# Sequential mutants of a minibinder against an Aureimonas BLUF domain-containing protein

The target was the BLUF domain-containing protein from Aureimonas.

Target sequence: MNEEPLHTICYISMLLEEIPQRDVKRLAATFSASNLEVGITGCMGIRRREVMQVLEGPRDVVEDLFRRIQVDSRHVGITLMVSTGILRRRFDGWGMTELPYGAVVAVADQIRGIHGR

Starting binder, the first incumbent: NVEKELVKVYKKVMKNFRETTDNKKALKVAEKEFGEILKKILKVDEKERESALELLDFLVYIFLYQLRERIEEQRRQ

Here is the predicted structure of the unmutated complex.
């Protein structure tokens, strides 16, 4: 039997200030380290001020992180697009990898297609 | 600035949406509030206007997304 059920969420939001691409890479690296410590993996994409993030991990940990994201005043319109159980991680080993925004959209669509029956 | 006002308008719209179960009333409030801030946005300089319109477009999309989700939820009940 699996040791721990996995959960994934995908959300979108808009930053109130645009950030330079260099700072995006630095942000992803910072998130990667802290996320791996608590068993979170995922990806993020930013297009100008639009943010999309996919997060994977134990359900309670993922939900707790999302609650903290929801109160972050740096962005607005935080909206959960996907929330579902999964069998395995897509980003195992990657606490937060930066991808082009369109690639993150494609990941979210794949998750929806598998679980949106 | 006009983006700060827009964020406040969005929060007001969403507060009303959460407090109102009548989807038509919630939509009417959103149309009124977003329409009023749009008039202000159209009067600012080009760079501030472009930025505010981008945010407004996103927030309208998010409101409509949430409204559709609630309509579907209510249909299942």
């Amino acid at each position: 039997m699996n040791e721990e059920p996995l959960h994934t969420i995908c959300y979108i939001s808009m930053l109130l200030e645009e950030i330079p691409q260099r700072d995006v890479k630095r942000l992803a690296a910072t998130f990667s380290a802290s996320n791996l410590e608590v068993g979170i993996t995922g990806c993020m994409g930013i297009r100008r001020r639009e943010v999309m993030q996919v997060l994977e991990g134990p359900r309670d940990v993922v939900e707790d992180l999302f609650r903290r994201i929801q109160v972050d005043s740096r962005h607005v319109g935080i909206t959960l697009m996907v929330s579902t159980g999964i069998l395995r991680r897509r980003f195992d080993g990657w606490g937060m990898t930066e991808l082009p925004y369109g690639a993150v959209v494609a990941v979210a669509d794949q998750i929806r297609g598998i679980h949106g029956r | 600035n006009v983006e700060k006002e827009l964020v406040k308008v969005y929060k007001k719209v969403m507060k009303n949406f959460r407090e109102t179960t009548d989807n038509k009333k919630a939509l009417k409030v959103a149309e009124k509030e977003f329409g009023e801030i749009l008039k202000k946005i159209l009067k600012v300089d080009e760079k501030e206007r472009e930025s505010a319109l981008e945010l407004l477009d996103f927030l309208v999309y998010i409101f409509l997304y949430q409204l559709r989700e609630r309509i579907e939820e209510q249909r299942r009940q």

All structures and binding effects reported here were computed, the effects by scoring interfaces that a model had generated; none was measured.

## 1. E54D/Y61F

E54D/Y61F, predicted call: no difference. The incumbent was kept. Both replacements lay on the binder's third helix. Glu54 had formed salt bridges with two arginines in a target loop, Arg48 and Arg49; Asp54 kept only the one with Arg48. Tyr61 had lightly touched the target's Ile12 and Met81, and Phe61 kept just the light touch on Ile12. Asp carries the same negative charge on a shorter side chain, which may be why one of the two arginines was still held and the predicted affinity did not move.

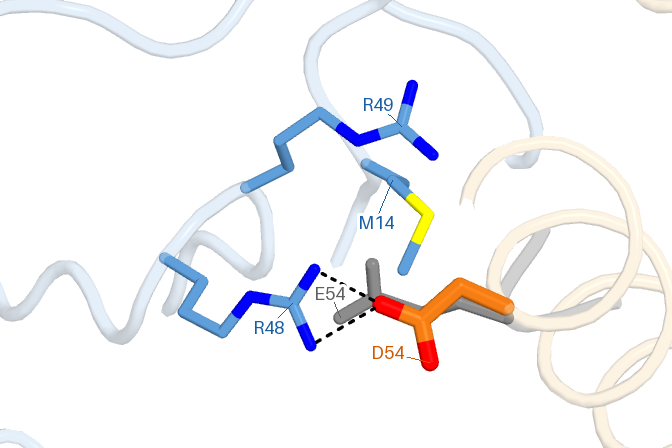
Close-up of E54D near target residues Met14, Arg48 and Arg49, with the old side chain in gray, the new one in orange and the target's residues in blue. These views use one predicted model apiece and draw its polar contacts as dashes; some don't hold up in repeat predictions, and the text doesn't count them.

## 2. E3R/E54Q/I62M

It would seem that E3R/E54Q/I62M leaves predicted affinity for the target lower. The mutant was dropped. In the incumbent, Glu3 on the first helix paired with the target's Arg49, Glu54 paired with Arg48 and Arg49, and Ile62 on the third helix lay against the target's Ile12 and Thr79. The mutant's own placement was not reliable enough to read new contacts. A probable factor is charge: E3R set a positive side chain where a negative one had faced an arginine, and E54Q removed a second negative charge. The share of I62M cannot be separated.

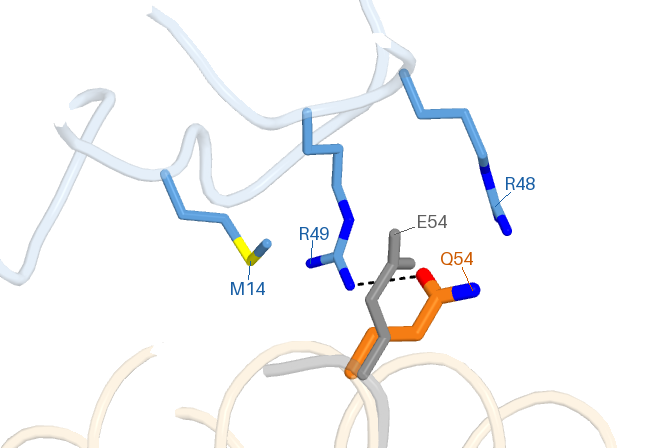
Close-up of E54Q near target residues Met14, Arg48 and Arg49.

## 3. F58V/Y61I

With F58V/Y61I, the binder is predicted to bind the target far less tightly. The incumbent stayed in place. Phe58, on the third helix, had the broadest contact of the starting binder, covering the target's Ile12, Ser13, Met14 and Gly77. Tyr61, one helical turn on, only grazed Ile12 and Met81. No trustworthy pose was obtained for the mutant. Val is much smaller than Phe and has no aromatic ring, so it probably could not cover the same four residues; Y61I may have added to the loss.

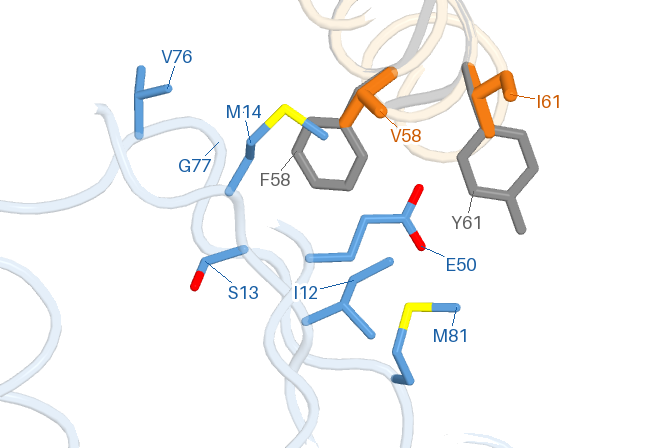
Close-up of F58V and Y61I, laid onto the earlier design's pose, near target residues Ile12, Ser13, Met14, Glu50, Val76, Gly77 and Met81.

## 4. V2I/V7I

V2I/V7I was evaluated for its effect on binding to the target, and the predicted call is neutral. The incumbent was retained. Both residues sit on the first helix. Residue 2 had no lasting contact with the target before or after. Val7 had lightly touched the target's Leu16 and Val76, whereas Ile7 settled firmly against Val76. Elsewhere, the binder's Tyr61 moved onto Ile12 and the Tyr65 side chain gained a hydrogen bond to the backbone of Met81, while Tyr10 lost its contact with Val76. These gains and the loss may simply have offset one another.

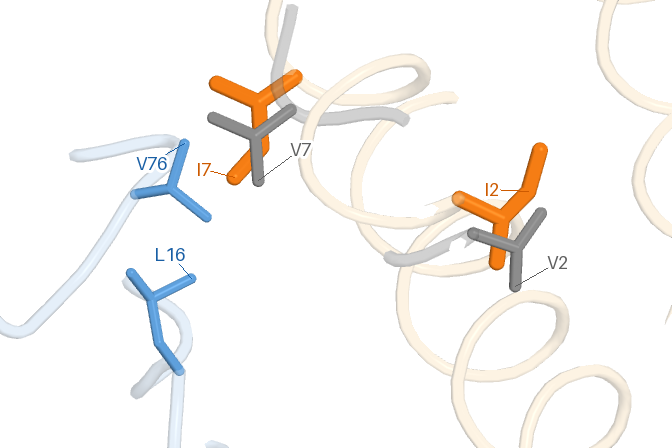
Close-up of V7I and V2I near target residues Leu16 and Val76.

## 5. E3D/L59W/I62V

In the E3D/L59W/I62V variant, the predicted interaction with the target was greatly weakened. It was not carried forward. The incumbent's Glu3 formed a salt bridge with the target's Arg49, Leu59 rested on Val76, and Ile62 contacted Ile12 and Thr79. None of these could be followed into the mutant, whose pose was uncertain. The bulk of Trp at position 59 is the most drastic change in size and may have been hard to fit beside Val76, but E3D and I62V were present too, and no variant separated them.

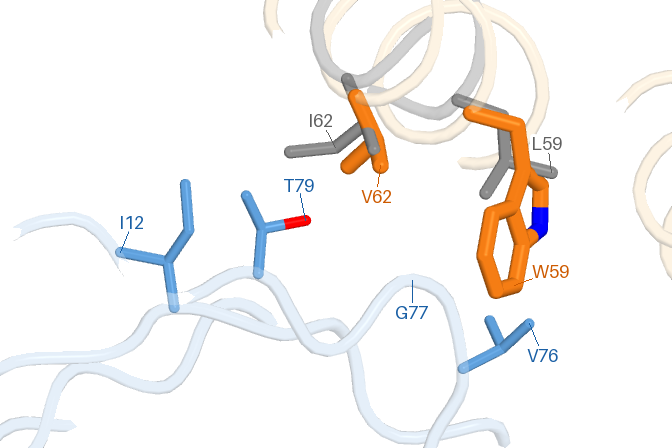
Close-up of I62V and L59W, laid onto the earlier design's pose, near target residues Ile12, Val76, Gly77 and Thr79.

## 6. V7I/Y65F

V7I/Y65F, predicted call: no difference. The incumbent again stood. On the first helix, Ile7 packed against the target's Val76, as it had with V2I, and Tyr10 again lost that residue. On the third helix, Phe65 held the contacts Tyr65 had made with Thr79 and Met81 and added one with Arg112, while the binder's Glu69 gained a salt bridge with the same arginine. Phe keeps the aromatic ring of Tyr, which probably explains why the contacts survived. Why the added ones brought no predicted gain is not evident.

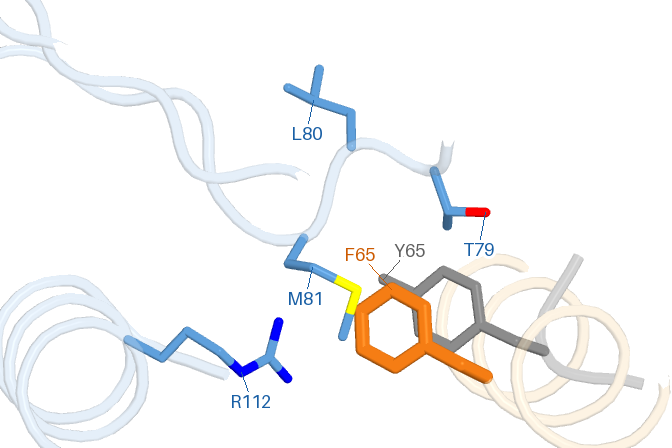
Close-up of Y65F near target residues Thr79, Leu80, Met81 and Arg112.

## 7. V7I/I62A

It would seem that V7I/I62A leaves predicted affinity for the target higher. The mutant became the new incumbent. Ile7 now lay against both Leu16 and Val76 of the target. Ala62 only brushed Gly77 and Thr79, where Ile62 had sat firmly on Ile12 and Thr79. Tyr61 picked up Ile12 instead, and the Tyr65 side chain formed a hydrogen bond to the backbone of Met81; Tyr10 lost Val76. Since V7I had twice been neutral in other company, the gain probably depended on I62A, alone or in combination, perhaps because the smaller side chain let neighbors settle closer.

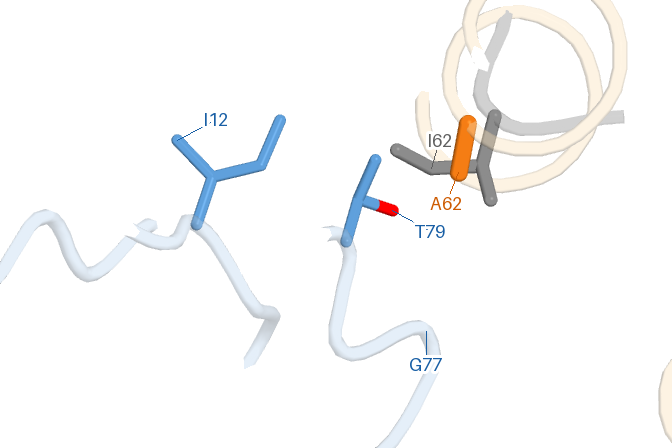
Close-up of I62A near target residues Ile12, Gly77 and Thr79.

## 8. E54I/L55M/R76K

With E54I/L55M/R76K, the binder is predicted to bind the target just as tightly. The incumbent was kept. Ile54 gave up the salt bridges with the target's Arg48 and Arg49 and only touched Met14. Met55 stayed on Met14, as Leu55 had. Position 76, near the end of the third helix, went from a faint contact with Arg117 to none. Glu54 had also lain near the target's Glu50, so removing its charge may have relieved some repulsion while costing the two salt bridges.

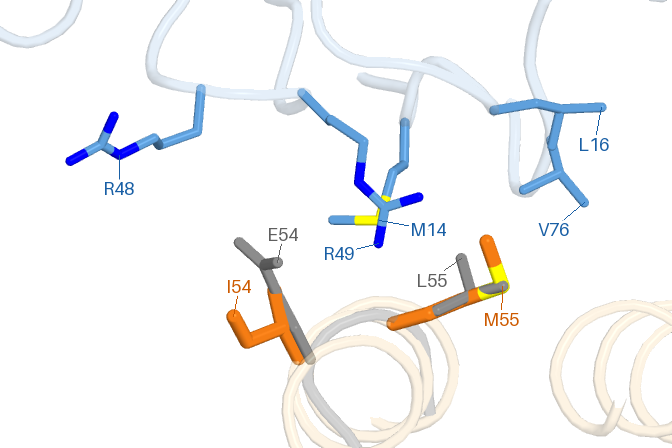
Close-up of L55M and E54I near target residues Met14, Leu16, Arg48, Arg49 and Val76.

## 9. S51Y/F58H/L59R

S51Y/F58H/L59R was evaluated for its effect on binding to the target, and the predicted call is strongly unfavorable. The mutant was discarded. In the incumbent, Ser51 made hydrogen bonds to the target's Arg49 through both its backbone and its side chain, Phe58 spanned Ile12, Ser13, Met14 and Gly77, and Leu59 sat on Val76. The mutant yielded no dependable pose. Polar His and charged Arg probably suit this largely apolar surface poorly, though S51Y may have contributed as well.

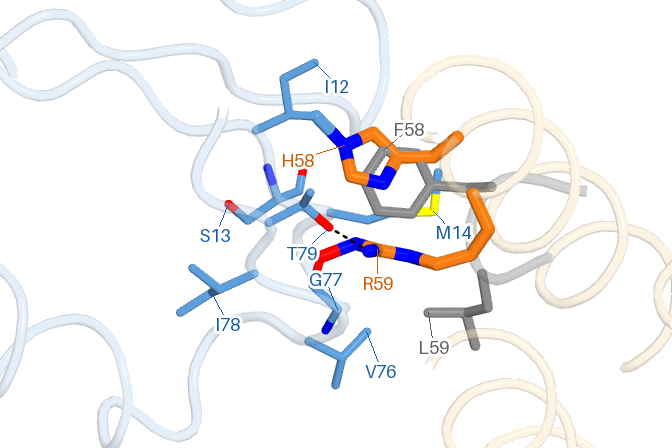
Close-up of F58H and L59R near target residues Ile12, Ser13, Met14, Val76, Gly77, Ile78 and Thr79.

## 10. I7M/L59Y

In the I7M/L59Y variant, the predicted interaction with the target was greatly weakened. The incumbent remained. Met7 still reached the target's Leu16 but lost Val76, while Tyr59 stayed on Val76 as Leu59 had. The damage showed elsewhere: Tyr10 lost Gly77 and Tyr65 lost Thr79. The larger Tyr at position 59 may have shifted the helices enough to loosen these neighbors, but the two replacements were not tested apart.

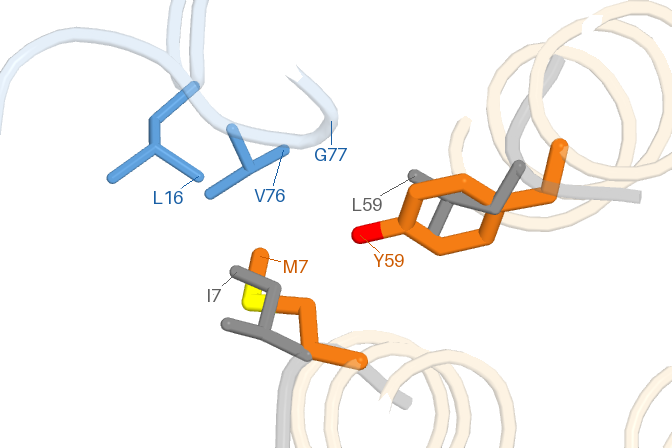
Close-up of I7M and L59Y near target residues Leu16, Val76 and Gly77.

## 11. E69D/R76Q

E69D/R76Q, predicted call: no difference. The incumbent was left unchanged. Both positions lie late in the third helix. In this incumbent Glu69 had no lasting contact with the target, and neither did Asp69. Arg76 had only a faint contact with the target's Arg117, which Gln76 lost. With so little at stake at either position, a neutral prediction is unsurprising.

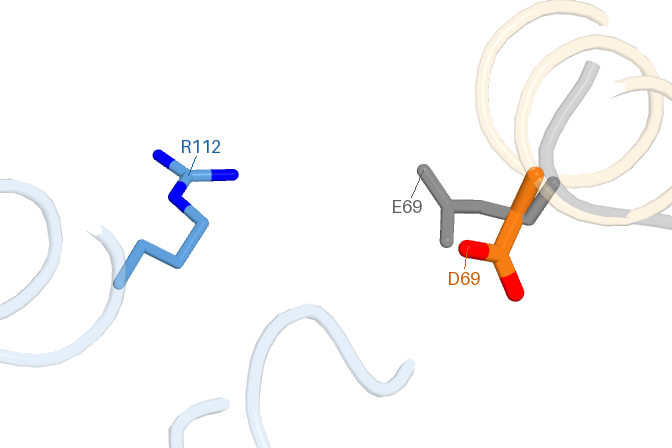
Close-up of E69D near target residue Arg112.

## 12. L55M/Y65F

It would seem that L55M/Y65F leaves predicted affinity for the target higher. This mutant replaced the incumbent. Met55 kept the target's Met14 and extended to Val76. Phe65 gave up the side-chain hydrogen bond to the backbone of Met81 but stayed on Thr79 and Met81 and added Arg112. The binder's Glu54 also came to rest against Met14. Met is long and flexible, which may explain its wider reach. Each replacement had been neutral in earlier, different company, so the gain cannot be assigned to one of them.

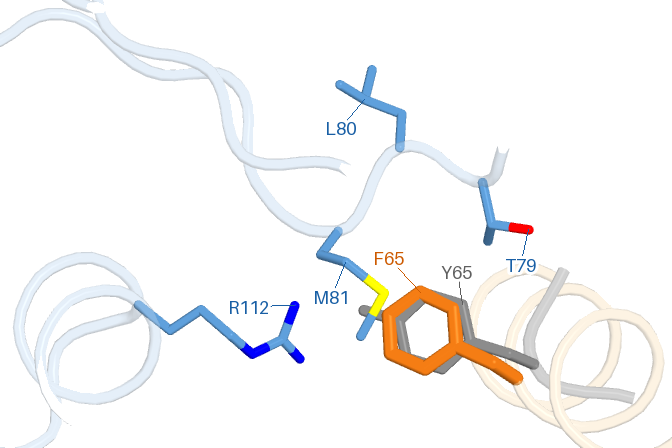
Close-up of Y65F near target residues Thr79, Leu80, Met81 and Arg112.

## 13. E54F/F58M

With E54F/F58M, the binder is predicted to bind the target far less tightly. The mutant was rejected. The incumbent's Glu54 touched the target's Met14 and paired with Arg48 and Arg49, and Phe58 now covered Glu50 as well as Ile12, Ser13, Met14 and Gly77. No pose of the mutant could be trusted. The two replacements removed a negative charge facing two arginines and the aromatic ring at position 58, and either loss may have mattered.

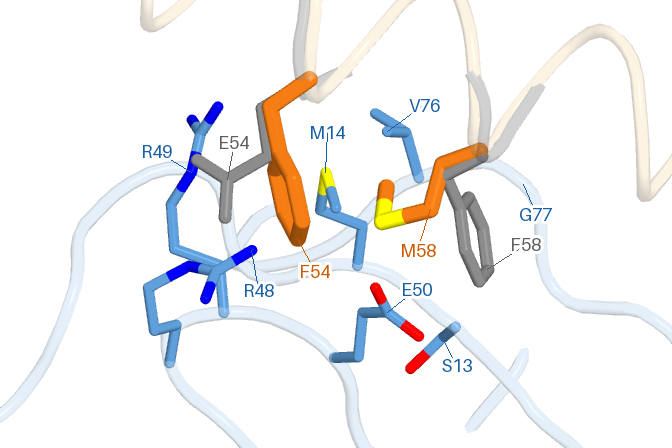
Close-up of F58M and E54F, laid onto the earlier design's pose, near target residues Ser13, Met14, Arg48, Arg49, Glu50, Val76 and Gly77.

## 14. I7E/Y10F/F65A

I7E/Y10F/F65A was evaluated for its effect on binding to the target, and the predicted call is strongly unfavorable. The incumbent was retained. Glu7 still lay against the target's Val76, and Phe10 still met Gly77, as Tyr10 had. Ala65, however, kept only Met81, losing Thr79 and Arg112, and Glu54 lost Met14. Two changes look costly: a charged side chain beside apolar Val76, and a small one where an aromatic ring had spanned three residues. Their shares remain unknown.

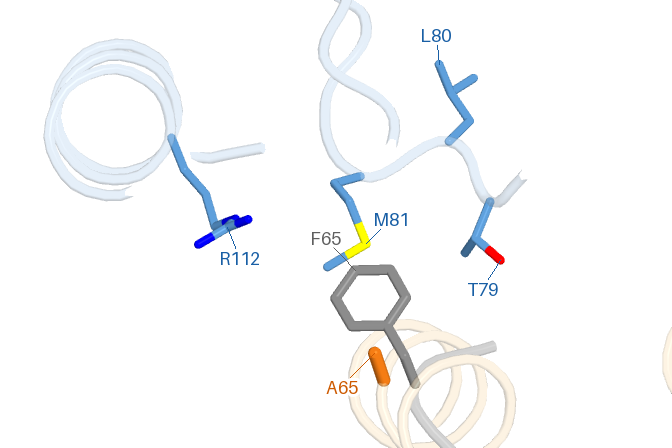
Close-up of F65A near target residues Thr79, Leu80, Met81 and Arg112.

## 15. S51D/A62S/E72R

In the S51D/A62S/E72R variant, the predicted interaction with the target was strengthened. It became the incumbent. All three positions are on the third helix. Asp51 kept the backbone hydrogen bond to the target's Arg49 and exchanged the side-chain one for a salt bridge with Arg48. Ser62 formed a hydrogen bond to Thr79, which Ala62 had merely brushed. Leu59 gained a contact with Val76. Arg72 came near the target's Arg112, a like charge that offers no obvious benefit. The new salt bridge is a plausible source of the gain, but it was not isolated.

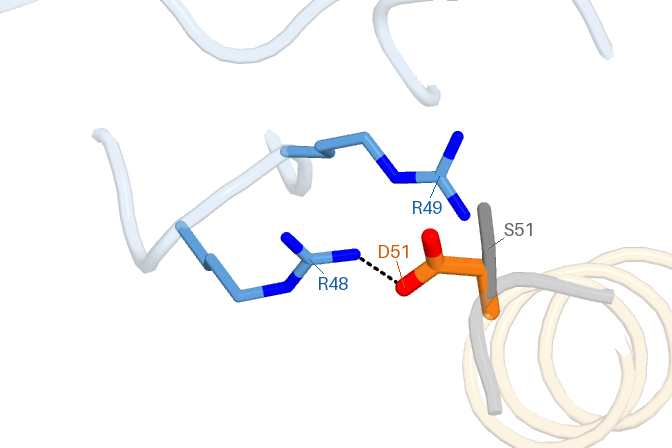
Close-up of S51D near target residues Arg48 and Arg49.

## 16. F58V/Q66P

F58V/Q66P, predicted call: much worse. The incumbent held. Phe58 had covered the target's Ile12, Ser13, Met14, Glu50 and Gly77, and Gln66 had rested on Thr79. The mutant had no reliable pose. Pro tends to break helices, and position 66 lies within the third helix, which carries most of the interface; the loss of the large Phe ring is a second likely cause.

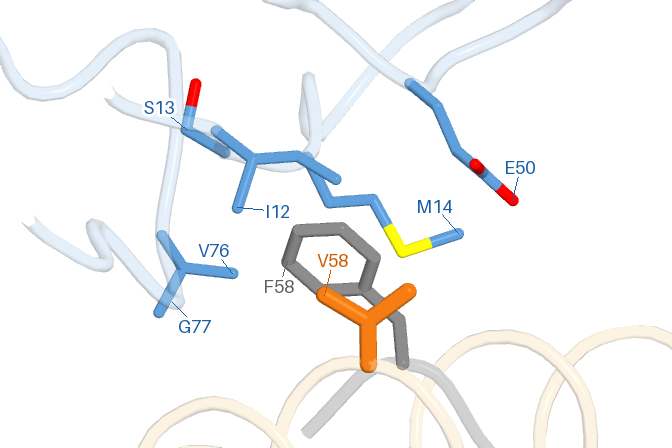
Close-up of F58V near target residues Ile12, Ser13, Met14, Glu50, Val76 and Gly77.

## 17. D51T/E69D

It would seem that D51T/E69D leaves predicted affinity for the target lower. The incumbent was kept. Thr51 retained the backbone hydrogen bond to the target's Arg49 but lost the salt bridge with Arg48. Glu69 had by now paired with Arg112, and Asp69 did not. Thr is uncharged and Asp is shorter than Glu, so the loss of two salt bridges probably explains the result, though not which mattered more.

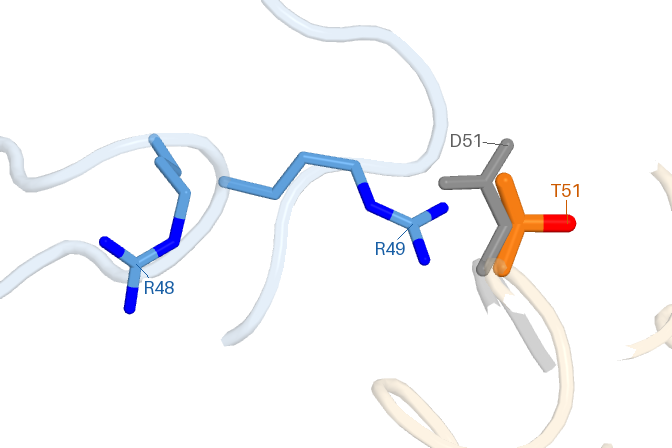
Close-up of D51T near target residues Arg48 and Arg49.

## The final binder

The best design was the S51D/A62S/E72R mutant, predicted to bind far better than the starting binder. Relative to that start it carries V7I, S51D, L55M, I62S, Y65F and E72R.

Final binder sequence: NVEKELIKVYKKVMKNFRETTDNKKALKVAEKEFGEILKKILKVDEKEREDALEMLDFLVYSFLFQLRERIREQRRQ

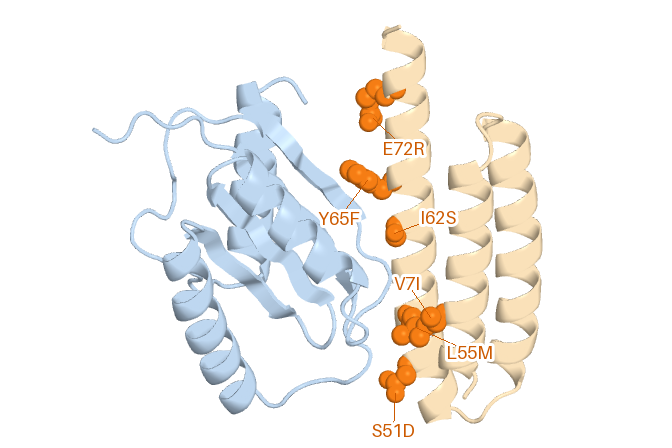
The whole final complex, with the target in pale blue, the binder in pale orange and the side chains that differ from the start as orange spheres.

## What this target wants from a binder

The predictions favor a third helix with an apolar center and acidic flanks. At its center, position 58 calls for Phe: Val, His and Met appeared only in mutants predicted to be far worse. Leu59 followed the same pattern against Trp, Arg and Tyr. Position 55 accepts Leu or Met against the target's Met14, and position 65 wants an aromatic side chain, Tyr or Phe, over Thr79 and Met81. Position 62 seems to favor small Ala or Ser; Met and Val there appeared only in weaker mutants, always with other changes.

The target's arginines reward negative charge. Glu3, Asp51 and Glu54 face Arg48 and Arg49, and Glu69 can pair with Arg112. Position 54 is the more forgiving: Asp was neutral, and so was Ile in company. Shortening Glu69 appeared harmless only while it made no contact.

On the first helix, position 7 suits Val or Ile, while Met and Glu appeared only in much weaker mutants. Tyr10 lies against Gly77, but its one replacement, Phe, was never isolated.

The predictions advise against polar or charged side chains at the apolar center, positive charge facing the arginines, and proline within the third helix. Because most replacements were tested together, these remain preferences rather than proven rules. The benefit of Arg72, close to the like-charged Arg112, is unresolved.